# Side-chain swaps in a nanobody modeled against FMN-dependent NADH:quinone oxidoreductase

Target sequence: MNLFRLDASIRIDGSVSRGVADSVEAAWRGDQPHPAVLRRDLGAAPLPAGAWADAVTGGHLPAEQRTAPQTEALALAAELADEVLAADAYLLAVPLYNFGVPQHVKTWVDLLMTDPRLRPGSGQPLAGRPAALVVVRGGGYGPGTPREGWDHGTPWLRRIFGDVFGLDLHEVEAELTLAEVNPAMEALRGQAAQSLRDAHSTAQDHGRTLADRVRTPVG

Starting nanobody (VHH) sequence: QVQLVESGGGSVQAGGSLRLSCAASGRTDSIFAMAWFRQAPGKERENVAVILWSSSFAYYAESVKGRFTISRDNAKNTVYLQMNSLKPEDTAVYYCAATSVPRSGLYNPEFYDYWGQGTQVTVSS

Structure prediction before any mutation:
């Protein structure tokens, strides 16, 4: 059974999103005999910035008229699409950067959507497949916080993965992840620790849910 | 349609190595994934390794992880299984399989459209 894992944190050590994602993956592995994980680490190995433009423009041309960069970009998009199409379940670990999705996550989604099999209107080949969506935020964005309504990342992720790709999303959130390193947030460290404990507990539940779903697929 | 021919099977002592080959012919441009399966006497056919045709991603059964490597040579339309540190438990008929359908569940033999005849691997203690 194949889990596709996306990491997007620019931090390798001390990353909350990677840590919570590790809890999802560990629970997913523990509930099945033959786990396999394909990992795309966009934080450590970001995709080429120019590839989307080359894939879009090259995709409108007959293959013999494409430039070498256009051919390479379309091959990359096909590789990324194959990774996603072959997965039984998904783990998407996305930190909130500057109130939105990380730039390299946007690049990855844009490249995927140049492939005819994943383009909007393609019939949703991923529909109903189970996914864990891990979102982490440095501050608080919930009701009554100063940044209530400022999270423009999570709704976009739900639109893409839930509505456009049709994945069955199981969400995990961790907030106040900067409280331990930001002196202005010292009073929030208790809430931050609770948010992190709740995130790991929910991640374990979702990892088991993903494992159960791949053993008894909806059909 | 796609035809698959395995070769490279044989007998070897425990700790030894073998390399299996699977040559694909016919409409090989339609292949999405290729895999190795094995079947020991009295057991069900089980997945050993899977490789995606257009990417370098591969995955393995836990029992062979770190010992076996699947690879491909697209110029020759051939997939290989390098089997190192062989154990008596690896004794089986090994089958190459292919699918042209982009789908999940690639460990499931029912999702493969094309099969080779199989090649025997025997590991003696």
């Amino acid at each position: 059974m194949n889990l596709f894992r996306l990491d997007a944190s620019i931090r390798i050590d001390g990353s909350v999103s990677r840590g919570v994602a590790d809890s999802v993956e560990a629970a997913w592995r523990g509930d099945q005999p033959h786990p396999a994980v394909l990992r795309r680490d966009l934080g450590a190995a970001p995709l080429p910035a120019g590839a989307w433009a080359d894939a879009v423009t090259g995709g409108h041309l007959p293959a013999e008229q494409r430039t070498a960069p256009q051919t390479e970009a379309l091959a990359l998009a096909a590789e990324l699409a194959d990774e996603v199409l072959a997965a039984d379940a998904y783990l998407l670990a996305v930190p909130l950067y500057n109130f939105g999705v990380p730039q390299h996550v946007k690049t990855w989604v844009d490249l995927l959507m140049t492939d005819p099999r994943l383009r909007p209107g393609s019939g949703q080949p991923l529909a109903g497949r189970p996914a864990a969506l891990v979102v982490v935020r440095g501050g608080g964005y919930g009701p009554g916080t100063p940044r209530e309504g400022w999270d423009h990342g999570t709704p976009w992720l739900r639109r893409i993965f839930g509505d456009v790709f049709g994945l069955d999303l199981h969400e995990v959130e961790a907030e106040l992840t900067l409280a331990e390193v930001n002196p202005a947030m010292e009073a929030l460290r208790g809430q931050a620790a609770q948010s992190l404990r709740d995130a790991h507990s929910t991640a374990q539940d979702h990892g088991r849910t993903l494992a159960d779903r791949v053993r008894t697929p909806v059909g | 349609q796609v035809q698959l021919v395995e070769s490279g099977g044989g007998s070897v002592q425990a700790g030894g190595s073998l390399r299996l080959s699977c040559a694909a012919s016919g409409r090989t441009d339609s292949i999405f994934a290729m895999a190795w399966f094995r079947q020991a006497p009295g057991k069900e056919r089980e997945n050993v390794a899977v490789i995606l045709w257009s990417s370098s991603f591969a995955y393995y059964a836990e029992s062979v992880k770190g010992r076996f490597t699947i690879s491909r040579d697209n110029a020759k339309n051939t997939v290989y299984l390098q089997m190192n540190s062989l154990k008596p438990e690896d004794t089986a008929v090994y089958y190459c399989a292919a699918t042209s359908v982009p789908r999940s569940g690639l460990y499931n033999p029912e999702f493969y459209d094309y099969w080779g005849q199989g090649t025997q691997v025997t590991v003696s203690s």

The site on the target, FMN-dependent NADH:quinone oxidoreductase, included a helix that presented acidic Glu79, Asp82 and Glu83 among nonpolar Ala78, Leu85 and Ala86. Alongside lay strand residues Met1 to Phe4 and Pro35 to Arg40, with helical Arg29 and loop residues Asp88, Arg117 and Arg129 adding further charges.

All structures and binding effects described here were computed, and none has been tested by experiment. Nanobody residues were numbered sequentially, without an antibody scheme. Each mutant was made from and compared with the incumbent, the best design up to that point. The first incumbent was the starting nanobody, which could not be placed reliably on the target.

## Glutamate in place of Pro102, methionine in place of Gly105

Glutamate in place of Pro102 and methionine in place of Gly105, both in CDR3, were together predicted to be damaging. Replacing proline and glycine can alter loop shape, but neither design had a dependable pose from which to judge this.

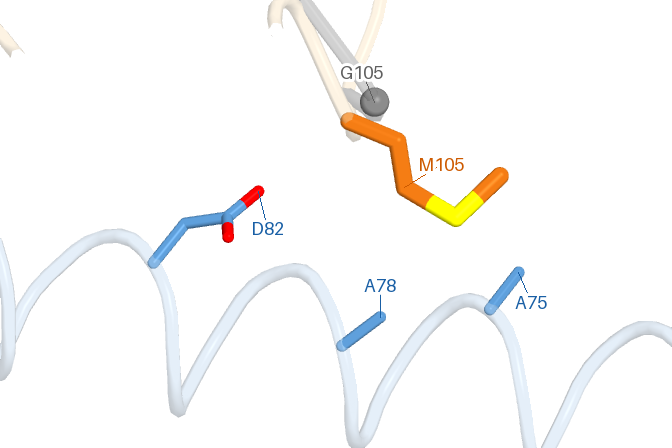
Methionine (orange) in place of Gly105 (gray), with target Ala75, Ala78 and Asp82 (blue) and the old binder laid onto the new pose. Only one of the repeated predictions is pictured each time, with dashes for its possible hydrogen bonds; the text counts only contacts that most of the models share.

## Alanine in place of Ser104, aspartate in place of Tyr107

Predicted affinity was lower with alanine in place of Ser104 and aspartate in place of Tyr107. CDR3 lost a small polar side chain and an aromatic ring while gaining a negative charge. Its contacts remained uncertain, leaving the result unexplained.

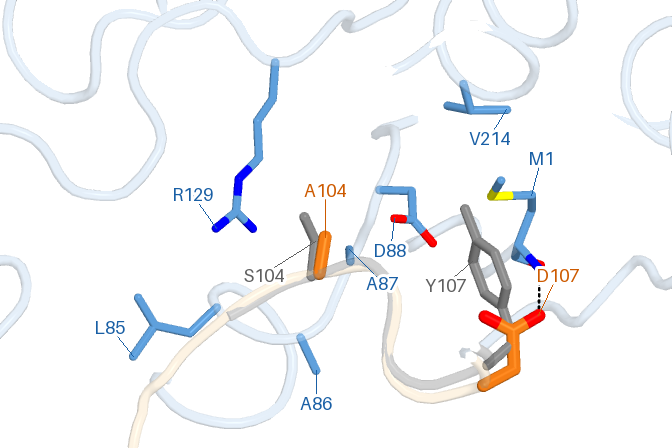
Alanine in place of Ser104 and aspartate in place of Tyr107, with target residues including Met1, Asp88 and Arg129.

## Lysine in place of Phe32, valine in place of Phe57

The mutant with lysine in place of Phe32 (CDR1) and valine in place of Phe57 (CDR2) was a poorer predicted binder. Both swaps removed aromatic surface, but their effects could not be separated or tied to reliable contacts.

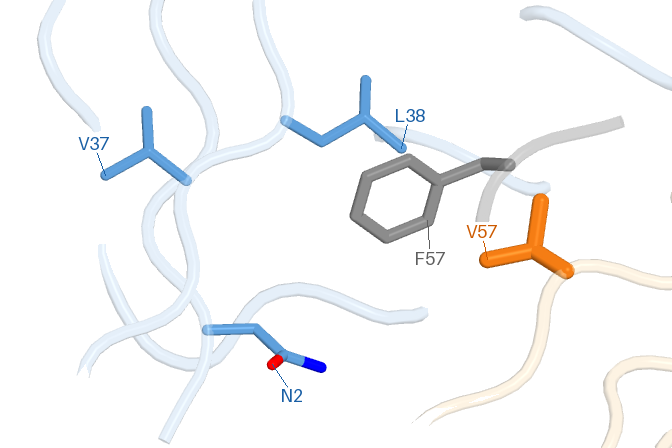
Valine in place of Phe57, with target Asn2, Val37 and Leu38.

## Arginine in place of Phe57

Arginine in place of Phe57 was predicted to weaken binding of the starting nanobody. A flexible, positively charged side chain replaced a nonpolar ring in CDR2. The binding mode stayed unresolved and offered no explanation.

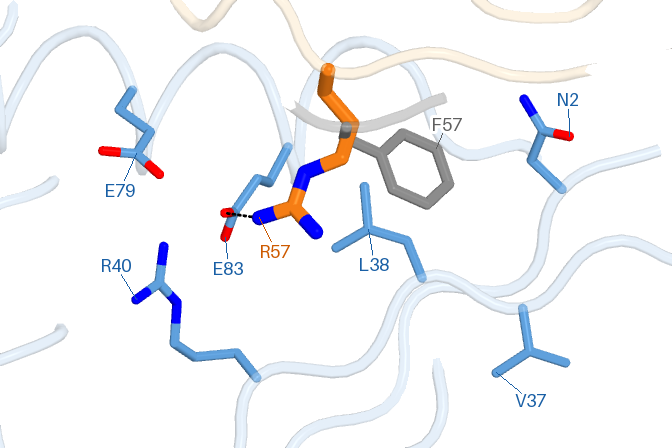
Arginine in place of Phe57, with target residues including Leu38, Arg40, Glu79 and Glu83.

## Lysine in place of Leu52

In CDR2, lysine in place of Leu52 was predicted to be deleterious. Lysine is more costly to bury than leucine, although the modeled complex was too uncertain to show whether burial mattered.

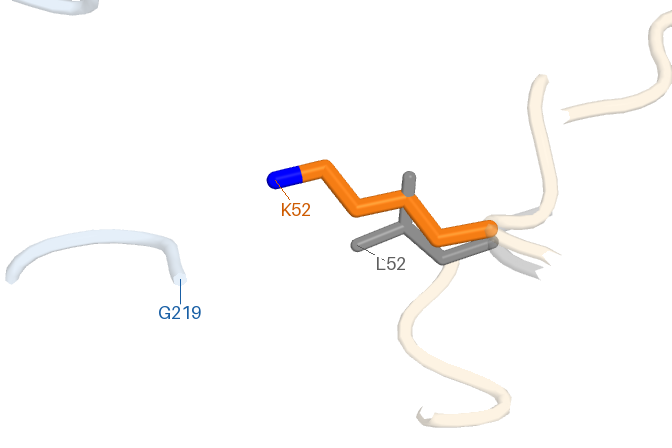
Lysine in place of Leu52, with target Gly219 and the old binder laid onto the new pose.

## Tryptophan in place of Phe32, methionine in place of Arg103

Tryptophan in place of Phe32, combined with methionine in place of Arg103, lowered predicted affinity. The pair enlarged a CDR1 ring and removed a CDR3 charge, without yielding an interpretable interface.

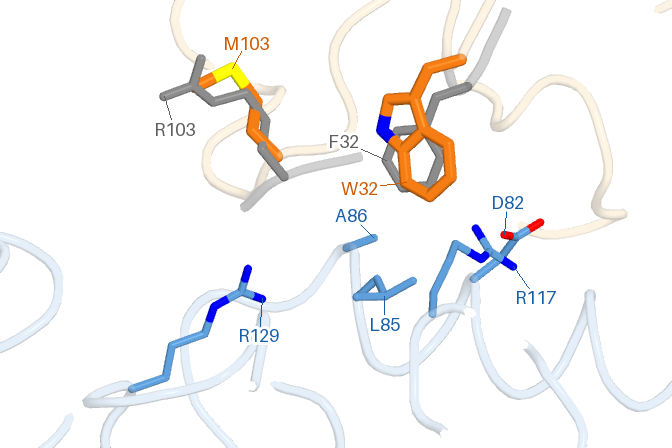
Tryptophan in place of Phe32 and methionine in place of Arg103, with target Asp82, Leu85, Ala86, Arg117 and Arg129.

## Glycine in place of Ser54

Glycine in place of Ser54 was predicted to be damaging. The loss of a hydroxyl or greater CDR2 flexibility may have contributed, but no trustworthy contacts were available to support either idea.

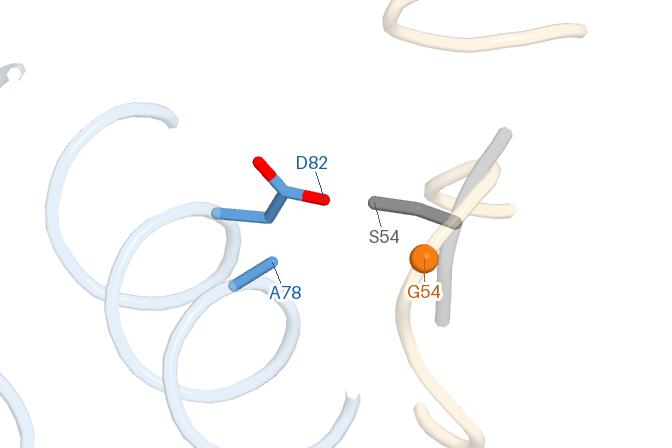
Glycine in place of Ser54, with target Ala78 and Asp82.

## Glutamate in place of Leu52, leucine in place of Phe57

Glutamate in place of Leu52 and leucine in place of Phe57 made a poorer predicted binder. A charge at position 52 again accompanied a decline, though the second swap and the unsettled pose prevented attribution.

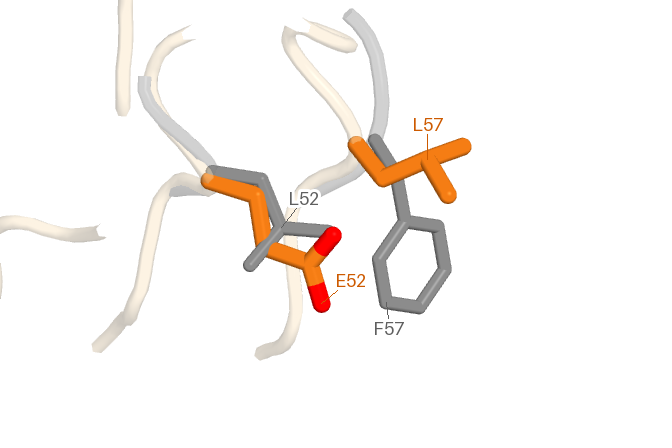
Glutamate in place of Leu52 and leucine in place of Phe57, with the old binder laid onto the new pose and no target residue near enough to draw.

## Leucine in place of Phe32 and Tyr59

Leucine in place of both Phe32 (CDR1) and Tyr59 (CDR2) was predicted to weaken binding. Smaller aliphatic groups replaced the rings, and placement was again too doubtful to reveal a cause. The starting nanobody was still the incumbent.

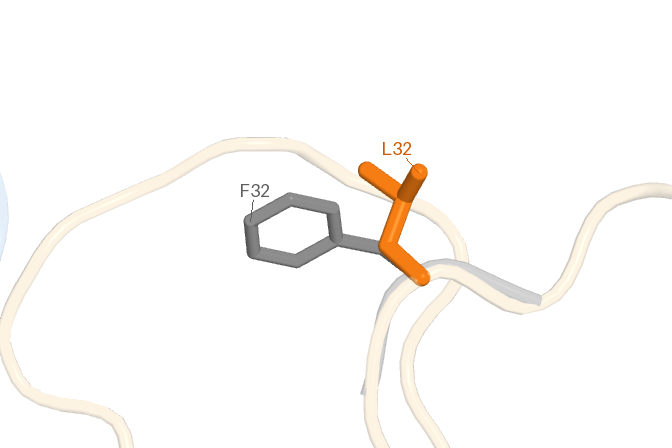
Leucine in place of Phe32, with the old binder laid onto the new pose and no target residue within drawing range.

## Lysine in place of Ser104, asparagine in place of Tyr107

Lysine in place of Ser104 and asparagine in place of Tyr107 were together predicted to be advantageous, and this CDR3 mutant became the incumbent. The nanobody now adopted a well-defined pose. Its Lys104 rested against target Asp88 and Arg129, despite sharing the arginine's positive charge, while its Asn107 only grazed target Met1.

Lysine's reach and its attraction to aspartate may have helped, as may removal of the bulky tyrosine. Neither swap was tested alone, so the gain belonged to the pair.

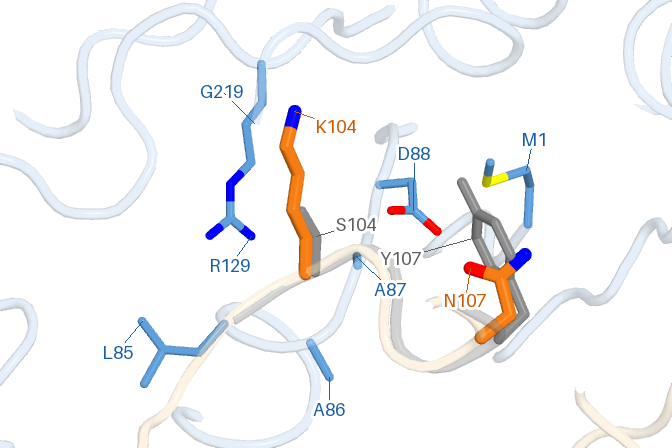
Lysine in place of Ser104 and asparagine in place of Tyr107, with target residues including Met1, Asp88 and Arg129.

## Proline in place of Phe32

Predicted affinity was far lower with proline in place of Phe32. In the incumbent, this CDR1 ring lay against Asp82, Leu85 and Ala86 of the target helix, whereas the mutant could no longer be positioned reliably. Proline offers much less surface and restricts the backbone, so lost packing or a distorted loop could have been responsible.

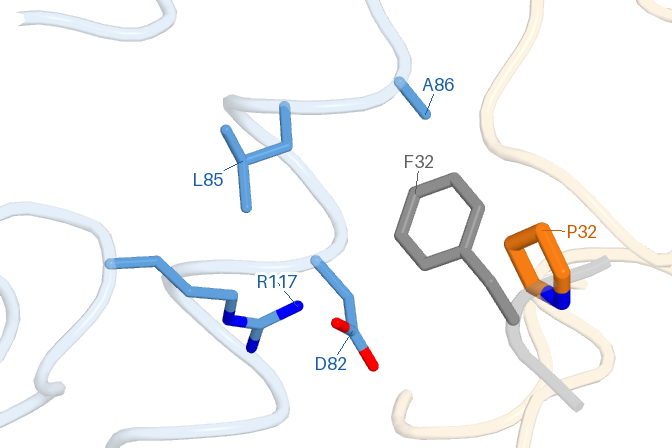
Proline in place of Phe32, with target Asp82, Leu85, Ala86 and Arg117.

## Arginine in place of Ser54

Arginine in place of Ser54 was predicted to strengthen binding and was carried forward. The serine had hydrogen-bonded to target Asp82, and the arginine formed a salt bridge with the same carboxylate. Elsewhere in CDR2, Leu52 gained packing against target Glu83, and Ser55 left target Glu79 to contact and hydrogen-bond with Glu83. Charge pairing and these adjustments plausibly outweighed any repulsion between the new arginine and nearby target Arg117.

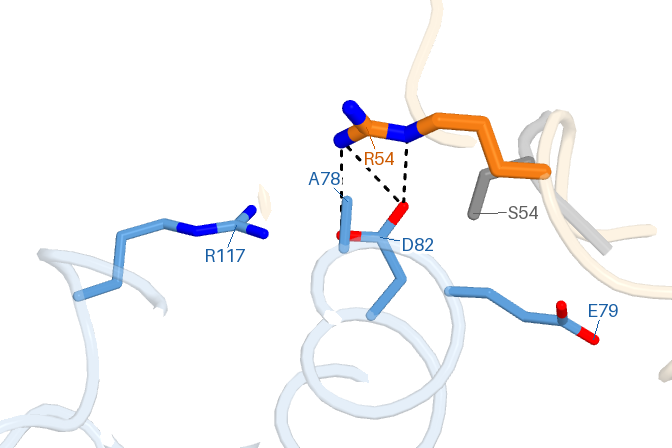
Arginine in place of Ser54, with target Ala78, Glu79, Asp82 and Arg117.

## Tryptophan in place of Pro102

Tryptophan in place of Pro102 was predicted to be severely deleterious. The incumbent's proline sat against target Leu85, but the mutant had no dependable binding mode. The large indole may not have fitted there, or CDR3 may have relied on proline's rigidity to present its neighboring residues.

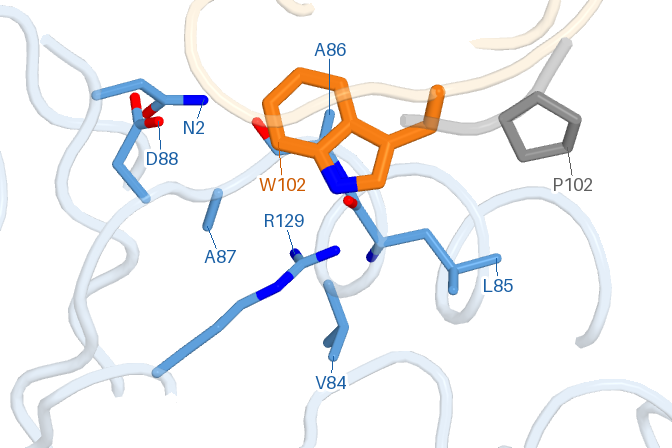
Tryptophan in place of Pro102, laid onto the earlier design's pose, with target residues including Leu85, Asp88 and Arg129.

## Tryptophan in place of Arg54

With tryptophan in place of Arg54, the nanobody was a much poorer predicted binder. The swap removed the charge that had paired with target Asp82, and the pose became uncertain. Since serine and arginine had both made polar bonds to that carboxylate, a bulky, largely nonpolar ring probably suited the position badly.

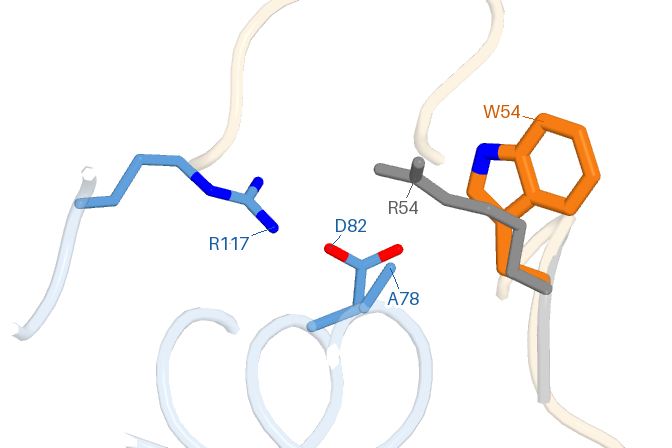
Tryptophan in place of Arg54, laid onto the earlier design's pose, with target Ala78, Asp82 and Arg117.

## Leucine in place of Phe57

Leucine in place of Phe57 lowered predicted affinity, and the incumbent was retained. Phenylalanine had covered target strand residues Asn2, Val37 and Leu38. Leucine kept only Leu38 among these and also touched target Glu83. Binder Ser55 lost its hydrogen bond and packing with Glu83, while binder Arg54 gained contact with target Ala78. The new packing apparently did not compensate for the reduced strand coverage and the lost hydrogen bond.

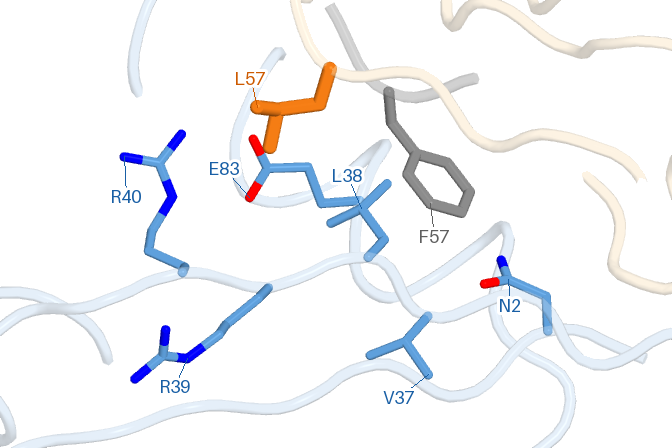
Leucine in place of Phe57, with target Asn2, Val37, Leu38, Arg39, Arg40 and Glu83.

## Arginine in place of Phe57, alongside Arg54, Lys104 and Asn107

Arginine in place of Phe57 was predicted to be strongly beneficial in this background, and the mutant became the incumbent. Like leucine, arginine gave up target Asn2 and Val37 and lay against Leu38 and Glu83. However, it also formed a salt bridge with Glu83 and a hydrogen bond to the backbone of target Arg39, despite the nearby positive charge of target Arg40. Binder Arg54 gained packing against target Ala78 and Glu79, and binder Ser55 traded its Glu83 interactions for contact with Glu79.

The contrast with leucine suggested that the added polar bonds drove the gain. The same swap had been predicted to be damaging in the starting nanobody, so its value probably depended on the intervening swaps establishing a pose that presented it to Glu83.

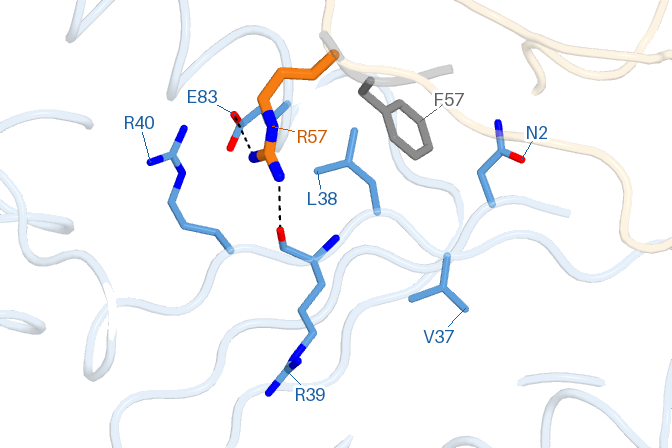
Arginine in place of Phe57, with target Asn2, Val37, Leu38, Arg39, Arg40 and Glu83.

## The resulting design

The best design carried arginine in place of both Ser54 and Phe57, lysine in place of Ser104 and asparagine in place of Tyr107. It was a far better predicted binder than the starting nanobody, and its interface was modeled with confidence.

Final sequence: QVQLVESGGGSVQAGGSLRLSCAASGRTDSIFAMAWFRQAPGKERENVAVILWRSSRAYYAESVKGRFTISRDNAKNTVYLQMNSLKPEDTAVYYCAATSVPRKGLNNPEFYDYWGQGTQVTVSS

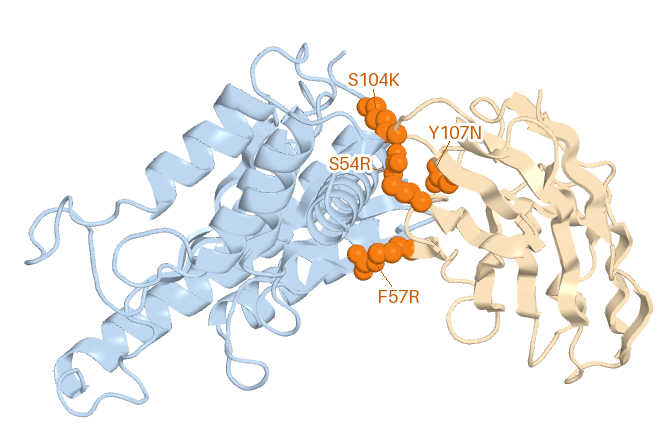
The whole final complex, with the target pale blue, the binder pale orange and side chains differing from the start as orange spheres.

## What the predictions favored

The predictions favored long, positively charged CDR2 side chains facing the target's acidic helix, with binder Arg54 paired to Asp82 and binder Arg57 to Glu83. Nonpolar packing accompanied these bridges. Binder Phe32, Leu52 and Leu106 converged on target Ala86, and binder Tyr59 covered target Asn2 and Ala36 to Leu38. Framework Glu62 formed a salt bridge with target Arg29, although its contribution was never isolated.

In CDR3, the favored arrangement kept Pro102 and combined Lys104, beside target Asp88, with Asn107. Arginine at position 57 was predicted to help once that pair and Arg54 were present, but not in the starting sequence. Nearby target arginines did not rule out positive binder residues that had an acidic partner.

The predictions argued most strongly against proline at binder position 32 and tryptophan at 54 or 102. They also disfavored leucine at 57 and, on the less certain evidence of unresolved poses, lysine at 52 and glycine at 54.